# Side-chain swaps in a nanobody against a Txe/YoeB family toxin

Target, a Txe/YoeB family addiction module toxin from the Burkholderia cepacia complex: MARGVLFSPIAWDEYLEWVGDTAAFEKINRMLSECRRDPMKGTGSPEILRHMKPYMSRRITQKHRIVYGATAENILVVRCKDHYGDK

Starting nanobody: DVQLVESGGGLVNPGGSLRLSCAASGRTFSSLFLGWFRQAPGKEREFVVAIDWFGGTFDAVSLEGRFTISRDNAKNTVYLQINSLRPEDTAVYYCASSRGTWPRDPSDPSEYDYWGQGTLVTVSS

In silico complex, binder last:
Amino acid sequence: MARGVLFSPIAWDEYLEWVGDTAAFEKINRMLSECRRDPMKGTGSPEILRHMKPYMSRRITQKHRIVYGATAENILVVRCKDHYGDK
Amino acid sequence: DVQLVESGGGLVNPGGSLRLSCAASGRTFSSLFLGWFRQAPGKEREFVVAIDWFGGTFDAVSLEGRFTISRDNAKNTVYLQINSLRPEDTAVYYCASSRGTWPRDPSDPSEYDYWGQGTLVTVSS
Repeated sequence: MARGVLFSPIAWDEYLEWVGDTAAFEKINRMLSECRRDPMKGTGSPEILRHMKPYMSRRITQKHRIVYGATAENILVVRCKDHYGDK
Repeated sequence: DVQLVESGGGLVNPGGSLRLSCAASGRTFSSLFLGWFRQAPGKEREFVVAIDWFGGTFDAVSLEGRFTISRDNAKNTVYLQINSLRPEDTAVYYCASSRGTWPRDPSDPSEYDYWGQGTLVTVSS
């Protein structure tokens, strides 16, 4: 069952910053597709964030993560650049 | 555009609990990013906790999870539950919001556009 995707305003701006990095952008889009099916299963080492409940993160690169949550209807992308929630 | 009114402050004993409320007026409550800050006498305003419009929360690590935020969009109200109160929690507690924007740093007071007048919490020593 596939959820939709909603971006926070800041996450949308961060997402667009990746457009010029084709490999990273494709990886982000694959991770979002995985999240839509199962928020905690897939690539990027999904983990729960202790100080940003109920959000999870997945690694895009060594330095960058997506931070997201899930409802019945949507994956909520709250950040998709830098390290948030885990330092 | 947005008016915030805190209530629920008062005098409490150490180890006690208190729930603060912040009533917001305006047609955009469901899109507000809301935070609680506090200011003790002679100190700078300190971030406590925030809640985004998806219901996600952002904690100040130093406060050891004793502070829980929640929101009730039907009542246009955000709440702060304070547990295991200590004398150092004595402060004026402020509700704050940003309208239509998502703070890059929820702990930064400069990212919030609207502020309540505050409610005083005093924990006896």

The nanobody's CDR2 loop lay along the target's His51–Tyr55 loop and neighbouring strands, while CDR3 covered target Ser8–Ile10, Glu14, Val78 and Arg79. Numbering is sequential along each chain, not by an antibody scheme. Each round made swaps in the working design, the best nanobody up to that point. All structures and binding effects were computed rather than measured, and may be mistaken.

## Round 1: p.Trp102Tyr and p.Arg104Thr

Once p.Trp102Tyr and p.Arg104Thr were made in CDR3, the predicted grip was far looser than at the start. Trp102 had covered target Ser8, Pro9, Ile10 and Val78, and Arg104 had formed a salt bridge with target Glu14. With a smaller ring and no positive charge, the variant found no reliable placement and was discarded.

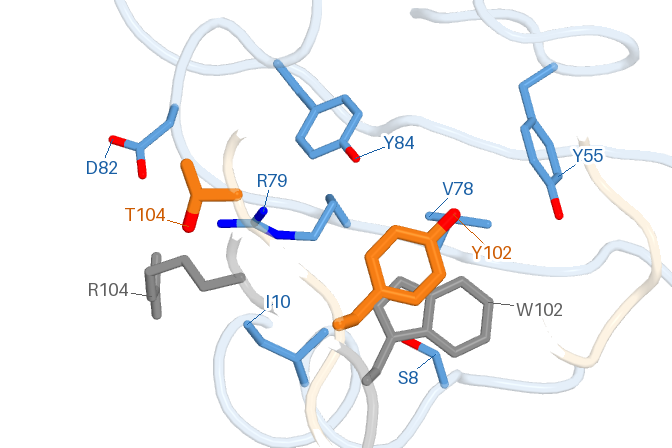
The swaps p.Trp102Tyr and p.Arg104Thr, with old side chains gray, new ones orange, and target residues including Ile10, Val78 and Arg79 blue. These views use one predicted model apiece and draw its polar contacts as dashes; some don't hold up in repeat predictions, and the text doesn't count them.

## Round 2: p.Thr57Val and p.Phe58Met

As a result of p.Thr57Val and p.Phe58Met in CDR2, predicted affinity fell sharply. Thr57 had hydrogen-bonded to the backbone of target Lys53, and Phe58 had rested on target Met52. Losing the hydroxyl, the ring or both may explain why no dependable complex emerged. Neither swap was kept.

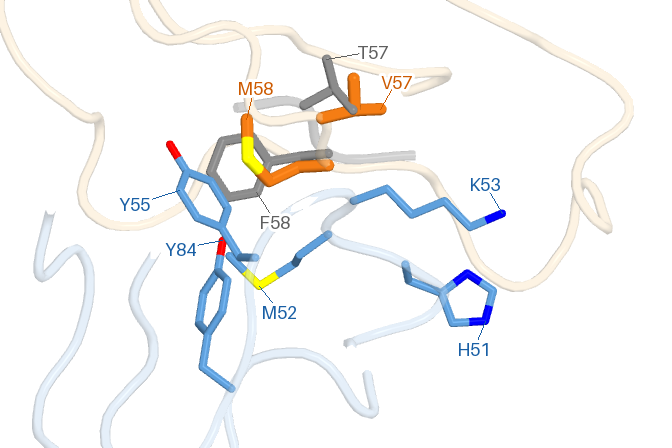
The swaps p.Thr57Val and p.Phe58Met beside target Met52 and Lys53.

## Round 3: p.Asp52Ala and p.Phe54Trp

With p.Asp52Ala and p.Phe54Trp in CDR2, the nanobody was predicted to bind far worse, and the pair was dropped. Alanine could not reproduce Asp52's hydrogen bond to target Tyr55, and tryptophan may have been too bulky where Phe54 met target Ser8, Leu76 and Val78. The variant's position remained uncertain.

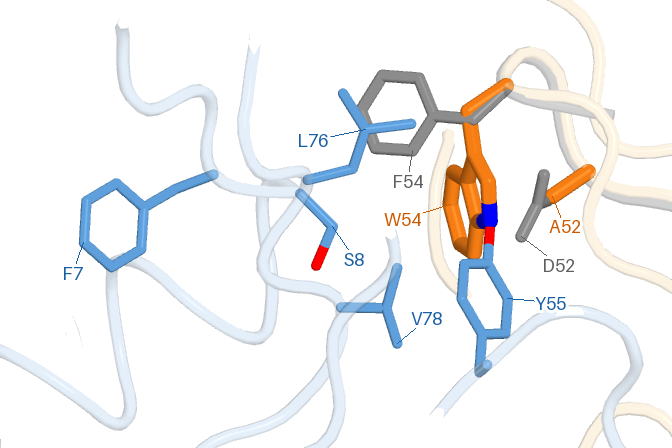
The swaps p.Asp52Ala and p.Phe54Trp, overlaid on the earlier pose near target Tyr55, Leu76 and Val78.

## Round 4: p.Asp52Phe and p.Arg104Asp

Once p.Asp52Phe and p.Arg104Asp were introduced, the modelled grip loosened greatly. Phenylalanine removed the polar partner of target Tyr55, while aspartate put a negative charge where arginine had paired with target Glu14. Either could account for the lack of a convincing complex. The starting nanobody remained the working design.

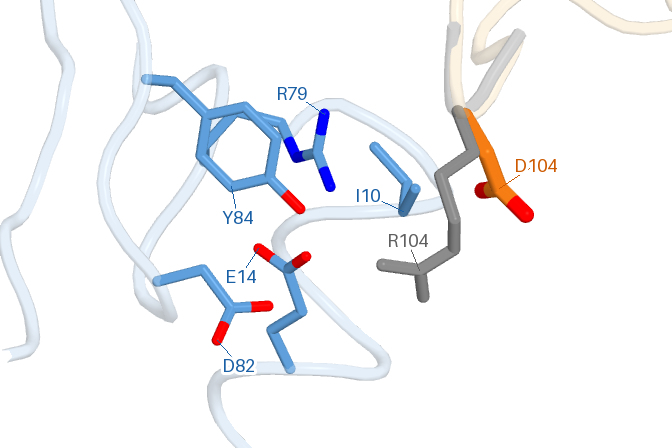
The swap p.Arg104Asp, overlaid on the earlier pose near target Glu14 and Arg79.

## Round 5: p.Phe58Tyr and p.Ser98Pro

As a result of p.Phe58Tyr and p.Ser98Pro, computed affinity increased, and both entered the working design. Tyr58 lay against target Met52 as phenylalanine had, and CDR3 position 98 made no lasting target contact before or after. Proline may have stiffened the loop, but the contacts did not explain the gain.

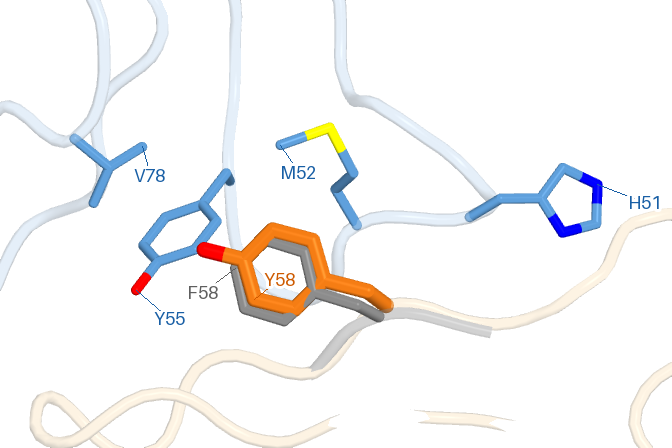
The swap p.Phe58Tyr beside target His51, Met52 and Tyr55.

## Round 6: p.Pro98Ser and p.Arg104Tyr

With p.Pro98Ser and p.Arg104Tyr, predicted binding was far worse, and neither was retained. Tyr104 preserved the packing against target Ile10 and the backbone hydrogen bond to target Arg79, but lost the salt bridge to target Glu14. That loss could not be separated from the reversal at binder position 98.

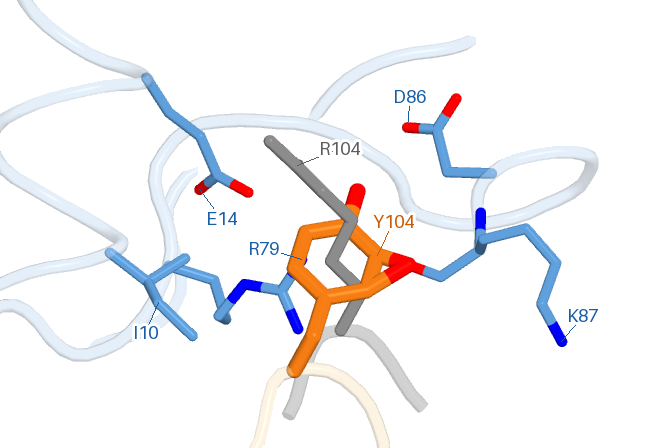
The swap p.Arg104Tyr among target Ile10, Glu14 and Arg79.

## Round 7: p.Thr101Gly and p.Ser107Ile

Once p.Thr101Gly and p.Ser107Ile were made, the nanobody was expected to grip more tightly than the working design, which it replaced. Neither CDR3 position touched the target consistently, before or after. An effect on loop shape was plausible, since glycine permits backbone angles that threonine disfavors, but no contact accounted for the result.

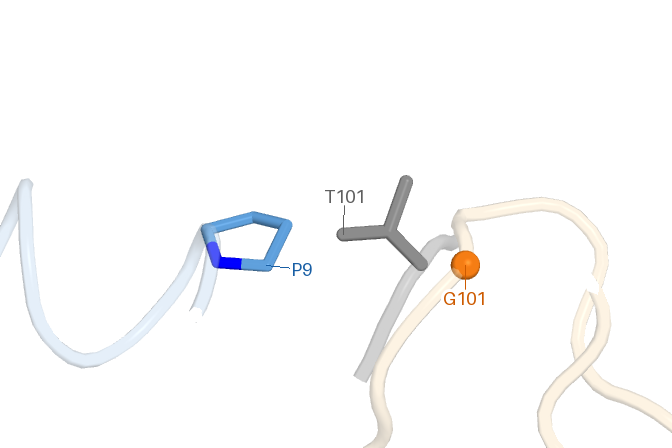
The swap p.Thr101Gly with target Pro9.

## Round 8: p.Asp52Glu and p.Phe54Gly

Following p.Asp52Glu and p.Phe54Gly, predicted affinity dropped steeply, and both were rejected. Glycine deleted a ring that by now touched target Phe7, Ser8, Leu76 and Val78. Glutamate kept the charge, but its extra length may have spoiled the hydrogen bond to target Tyr55. No trustworthy arrangement was found.

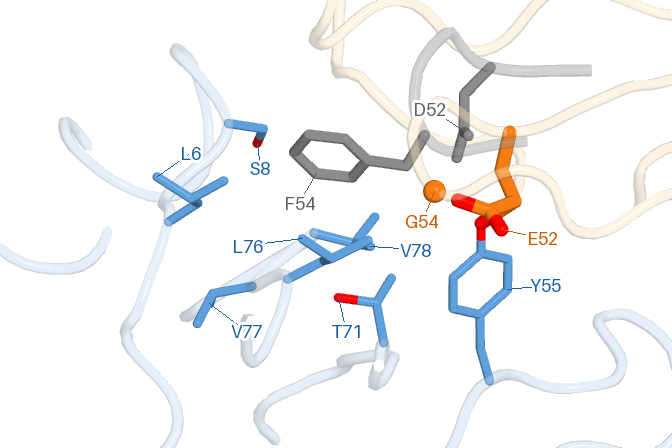
The swaps p.Asp52Glu and p.Phe54Gly near target Tyr55, Leu76 and Val78.

## Round 9: p.Gly56Arg and p.Tyr58Leu

With p.Gly56Arg and p.Tyr58Leu in CDR2, modelled binding was much worse. Gly56 had only grazed target Lys53, Pro54 and Tyr55, where a long side chain may have been hard to accommodate. Leucine also removed the ring lying against target Met52. The variant could not be placed reliably and was set aside.

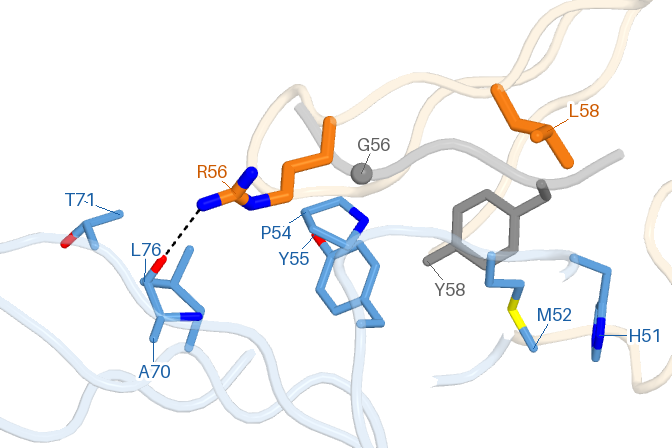
The swaps p.Gly56Arg and p.Tyr58Leu near target Met52, Pro54 and Tyr55.

## Round 10: p.Gly56Phe and p.Tyr58His

Once p.Gly56Phe and p.Tyr58His were made, the predicted grip was looser, and the working design stood. Phe56 pressed against target Pro54, Tyr55 and Leu76, and His58 against target Met52 and Tyr55. However, the nanobody sat differently, suggesting that these contacts came at the expense of a more favorable orientation.

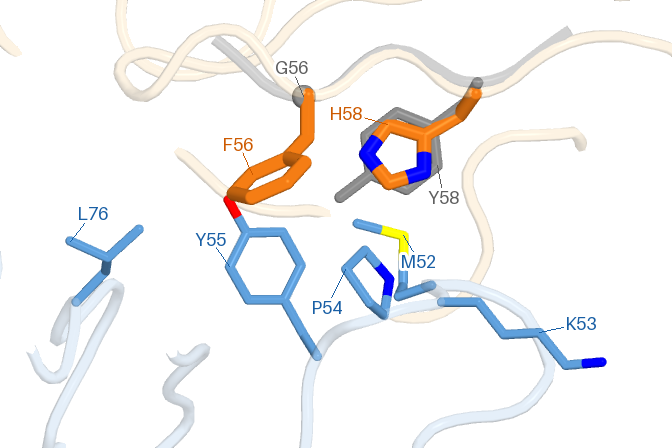
The swaps p.Gly56Phe and p.Tyr58His near target Met52, Pro54 and Tyr55, with the old binder overlaid on the new pose.

## Round 11: p.Phe54Tyr and p.Thr57Ile

As a result of p.Phe54Tyr and p.Thr57Ile, computed affinity decreased, so neither was kept. Ile57 maintained the backbone pairing with target Lys53. Tyr54 still met target Ser8 and Leu76 but lost Phe7 and Val78, and binder Trp102 lost target Pro9. The added hydroxyl may have suited this largely hydrophobic patch poorly.

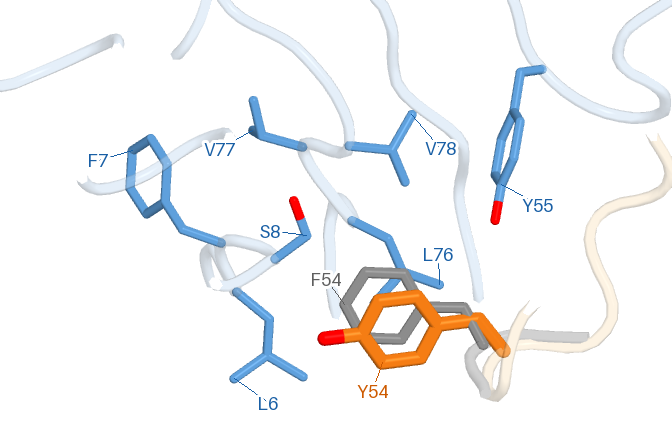
The swap p.Phe54Tyr among target Phe7, Ser8, Leu76 and Val78.

## Round 12: p.Trp53Thr and p.Gly100Ser

With p.Trp53Thr in CDR2 and p.Gly100Ser in CDR3, the nanobody was predicted to bind better and became the working design. Thr53 gave up tryptophan's contact with target Pro9, and position 100 still had no consistent partner. Elsewhere, binder Phe54 reached target Leu6, and binder Gly56 gained a backbone hydrogen bond to target Tyr55. Removing the bulky ring may have let CDR2 settle closer, although Ser100 could also have contributed.

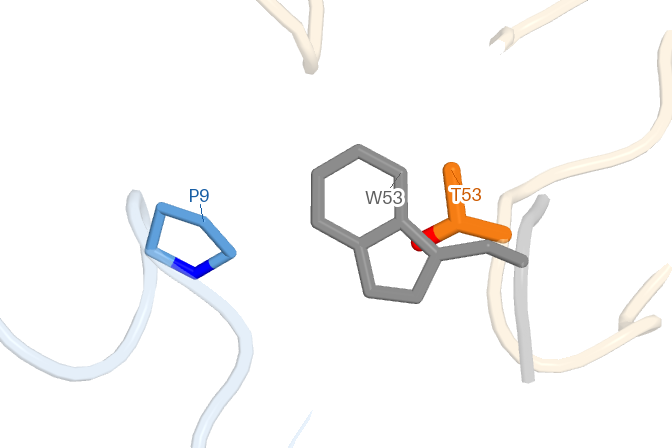
The swap p.Trp53Thr with target Pro9.

## Round 13: p.Asp59Glu and p.Trp102Leu

Once p.Asp59Glu and p.Trp102Leu were introduced, the expected grip was far looser, and both were dropped. Asp59 in CDR2 had held target His51 through packing and hydrogen bonds, which a longer side chain might have disturbed. Leucine lacked tryptophan's broad face for target Ser8–Ile10 and Val78. No credible binding mode remained.

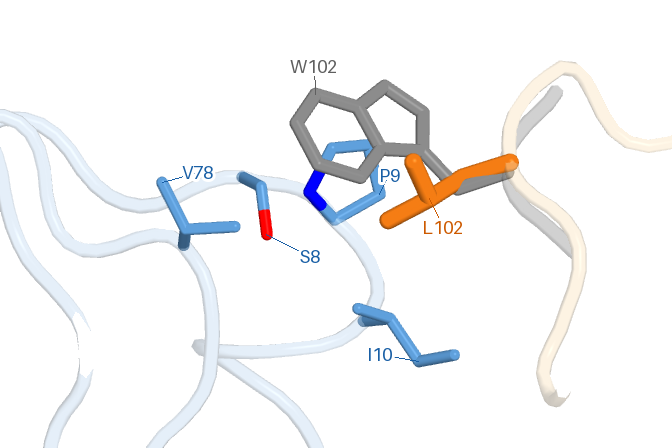
The swap p.Trp102Leu, overlaid on the earlier pose near target Ser8, Pro9, Ile10 and Val78.

## Round 14: p.Asp52Ser and p.Arg104Ser

Following p.Asp52Ser and p.Arg104Ser, predicted affinity decreased greatly. Serine was perhaps too short to replace either Asp52 against target Tyr55 or Arg104 against target Ile10. The complex was too uncertain to show which mattered, and the working design was unchanged.

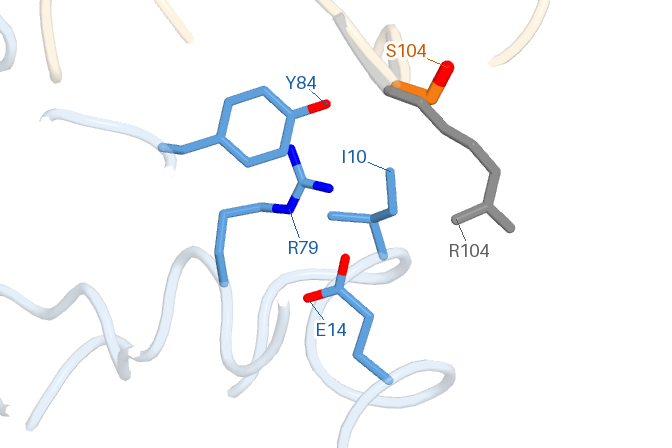
The swap p.Arg104Ser, overlaid on the earlier pose near target Ile10, Glu14 and Arg79.

## Round 15: p.Phe54Ser and p.Asp59Val

With p.Phe54Ser and p.Asp59Val, computed binding was far worse. A small polar residue replaced the ring nestled among target Leu6, Phe7, Ser8, Leu76 and Val78, while valine's side chain could offer target His51 no hydrogen bond. The variant had no well-defined position and was discarded.

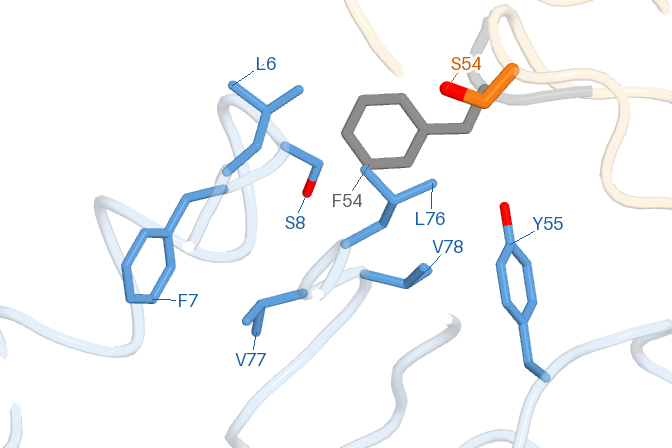
The swap p.Phe54Ser, overlaid on the earlier pose near target Leu6, Phe7, Leu76 and Val78.

## Round 16: p.Tyr58Phe and p.Arg104Val

Once p.Tyr58Phe and p.Arg104Val were made, the modelled grip was much looser, and neither was retained. Phe58 still met target Met52, and Val104 kept the packing on target Ile10 and the backbone bond to target Arg79. Arg104's salt bridge was already absent from the working design. Binder Gly56 lost its hydrogen bond to target Tyr55, but the contacts otherwise explained little of so large a decline.

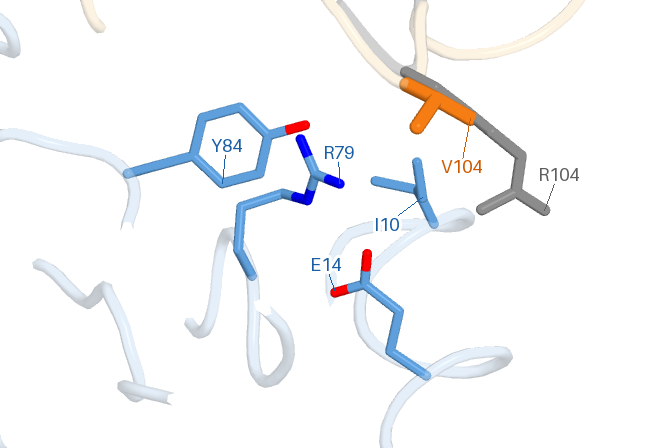
The swap p.Arg104Val among target Ile10, Glu14 and Arg79.

## Round 17: p.Gly56Gln and p.Asp105Asn

As a result of p.Gly56Gln and p.Asp105Asn, predicted affinity fell sharply, and the pair was rejected. Gln56 touched target Pro54 instead of bonding to Tyr55, and CDR3's Asn105 newly met target His51. The nanobody shifted, gaining contacts with target Pro9, Val77 and Arg79 but breaking the backbone pairing of its Thr57 and Asp59 with target Lys53 and His51. Those hydrogen bonds probably outweighed the additions.

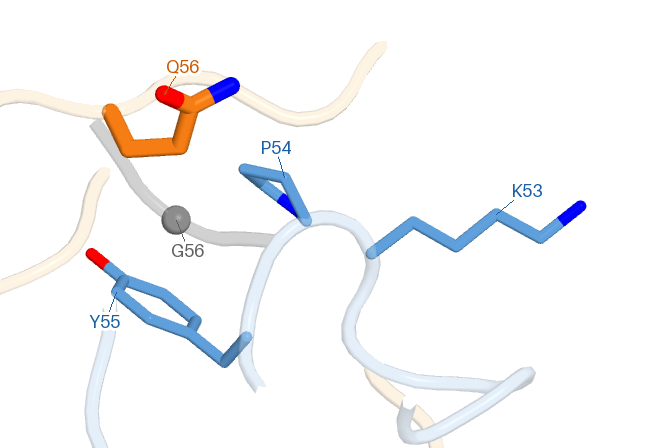
The swap p.Gly56Gln beside target Lys53, Pro54 and Tyr55.

## The resulting design

The best design came from round 12 and was predicted to bind far better than the start, with a confidently modelled interface. It carried p.Trp53Thr, p.Phe58Tyr, p.Ser98Pro, p.Gly100Ser, p.Thr101Gly and p.Ser107Ile.

Final sequence: DVQLVESGGGLVNPGGSLRLSCAASGRTFSSLFLGWFRQAPGKEREFVVAIDTFGGTYDAVSLEGRFTISRDNAKNTVYLQINSLRPEDTAVYYCASPRSGWPRDPIDPSEYDYWGQGTLVTVSS

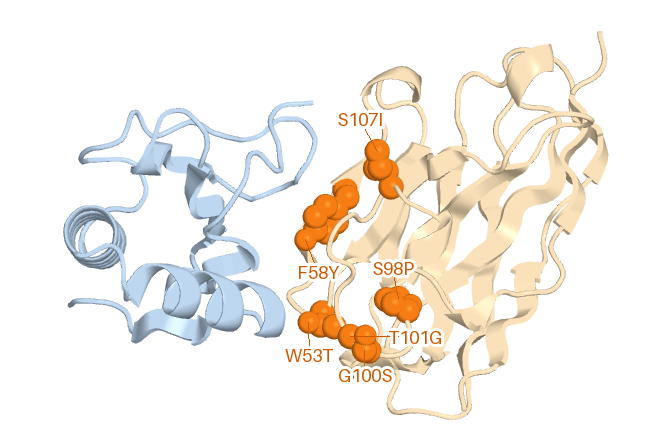
The final complex, with the target pale blue, the nanobody pale orange and side chains differing from the start as orange spheres.

## What the predictions favored

Because swaps came in pairs, preferences at single positions were inferred. The predictions favored two aromatic anchors on the binder: Phe54 against target Leu6–Ser8, Leu76 and Val78, and Trp102 across target Ser8–Ile10 and Val78. Along the target's His51–Tyr55 loop, they favored short acidic side chains at binder positions 52 and 59, glycine at 56, tyrosine at 58, and backbone hydrogen bonds from 56, 57 and 59. Arginine was preferred at binder position 104, even with the like charge of target Arg79 nearby.

The changes to avoid were resizing the anchors, replacing those aspartates or Arg104, and adding a side chain at position 56. Extra contacts did not improve predicted binding when the nanobody moved to make them. The favored swaps lay mostly at CDR positions left without a lasting target contact, where they may have helped the loops present the existing anchors.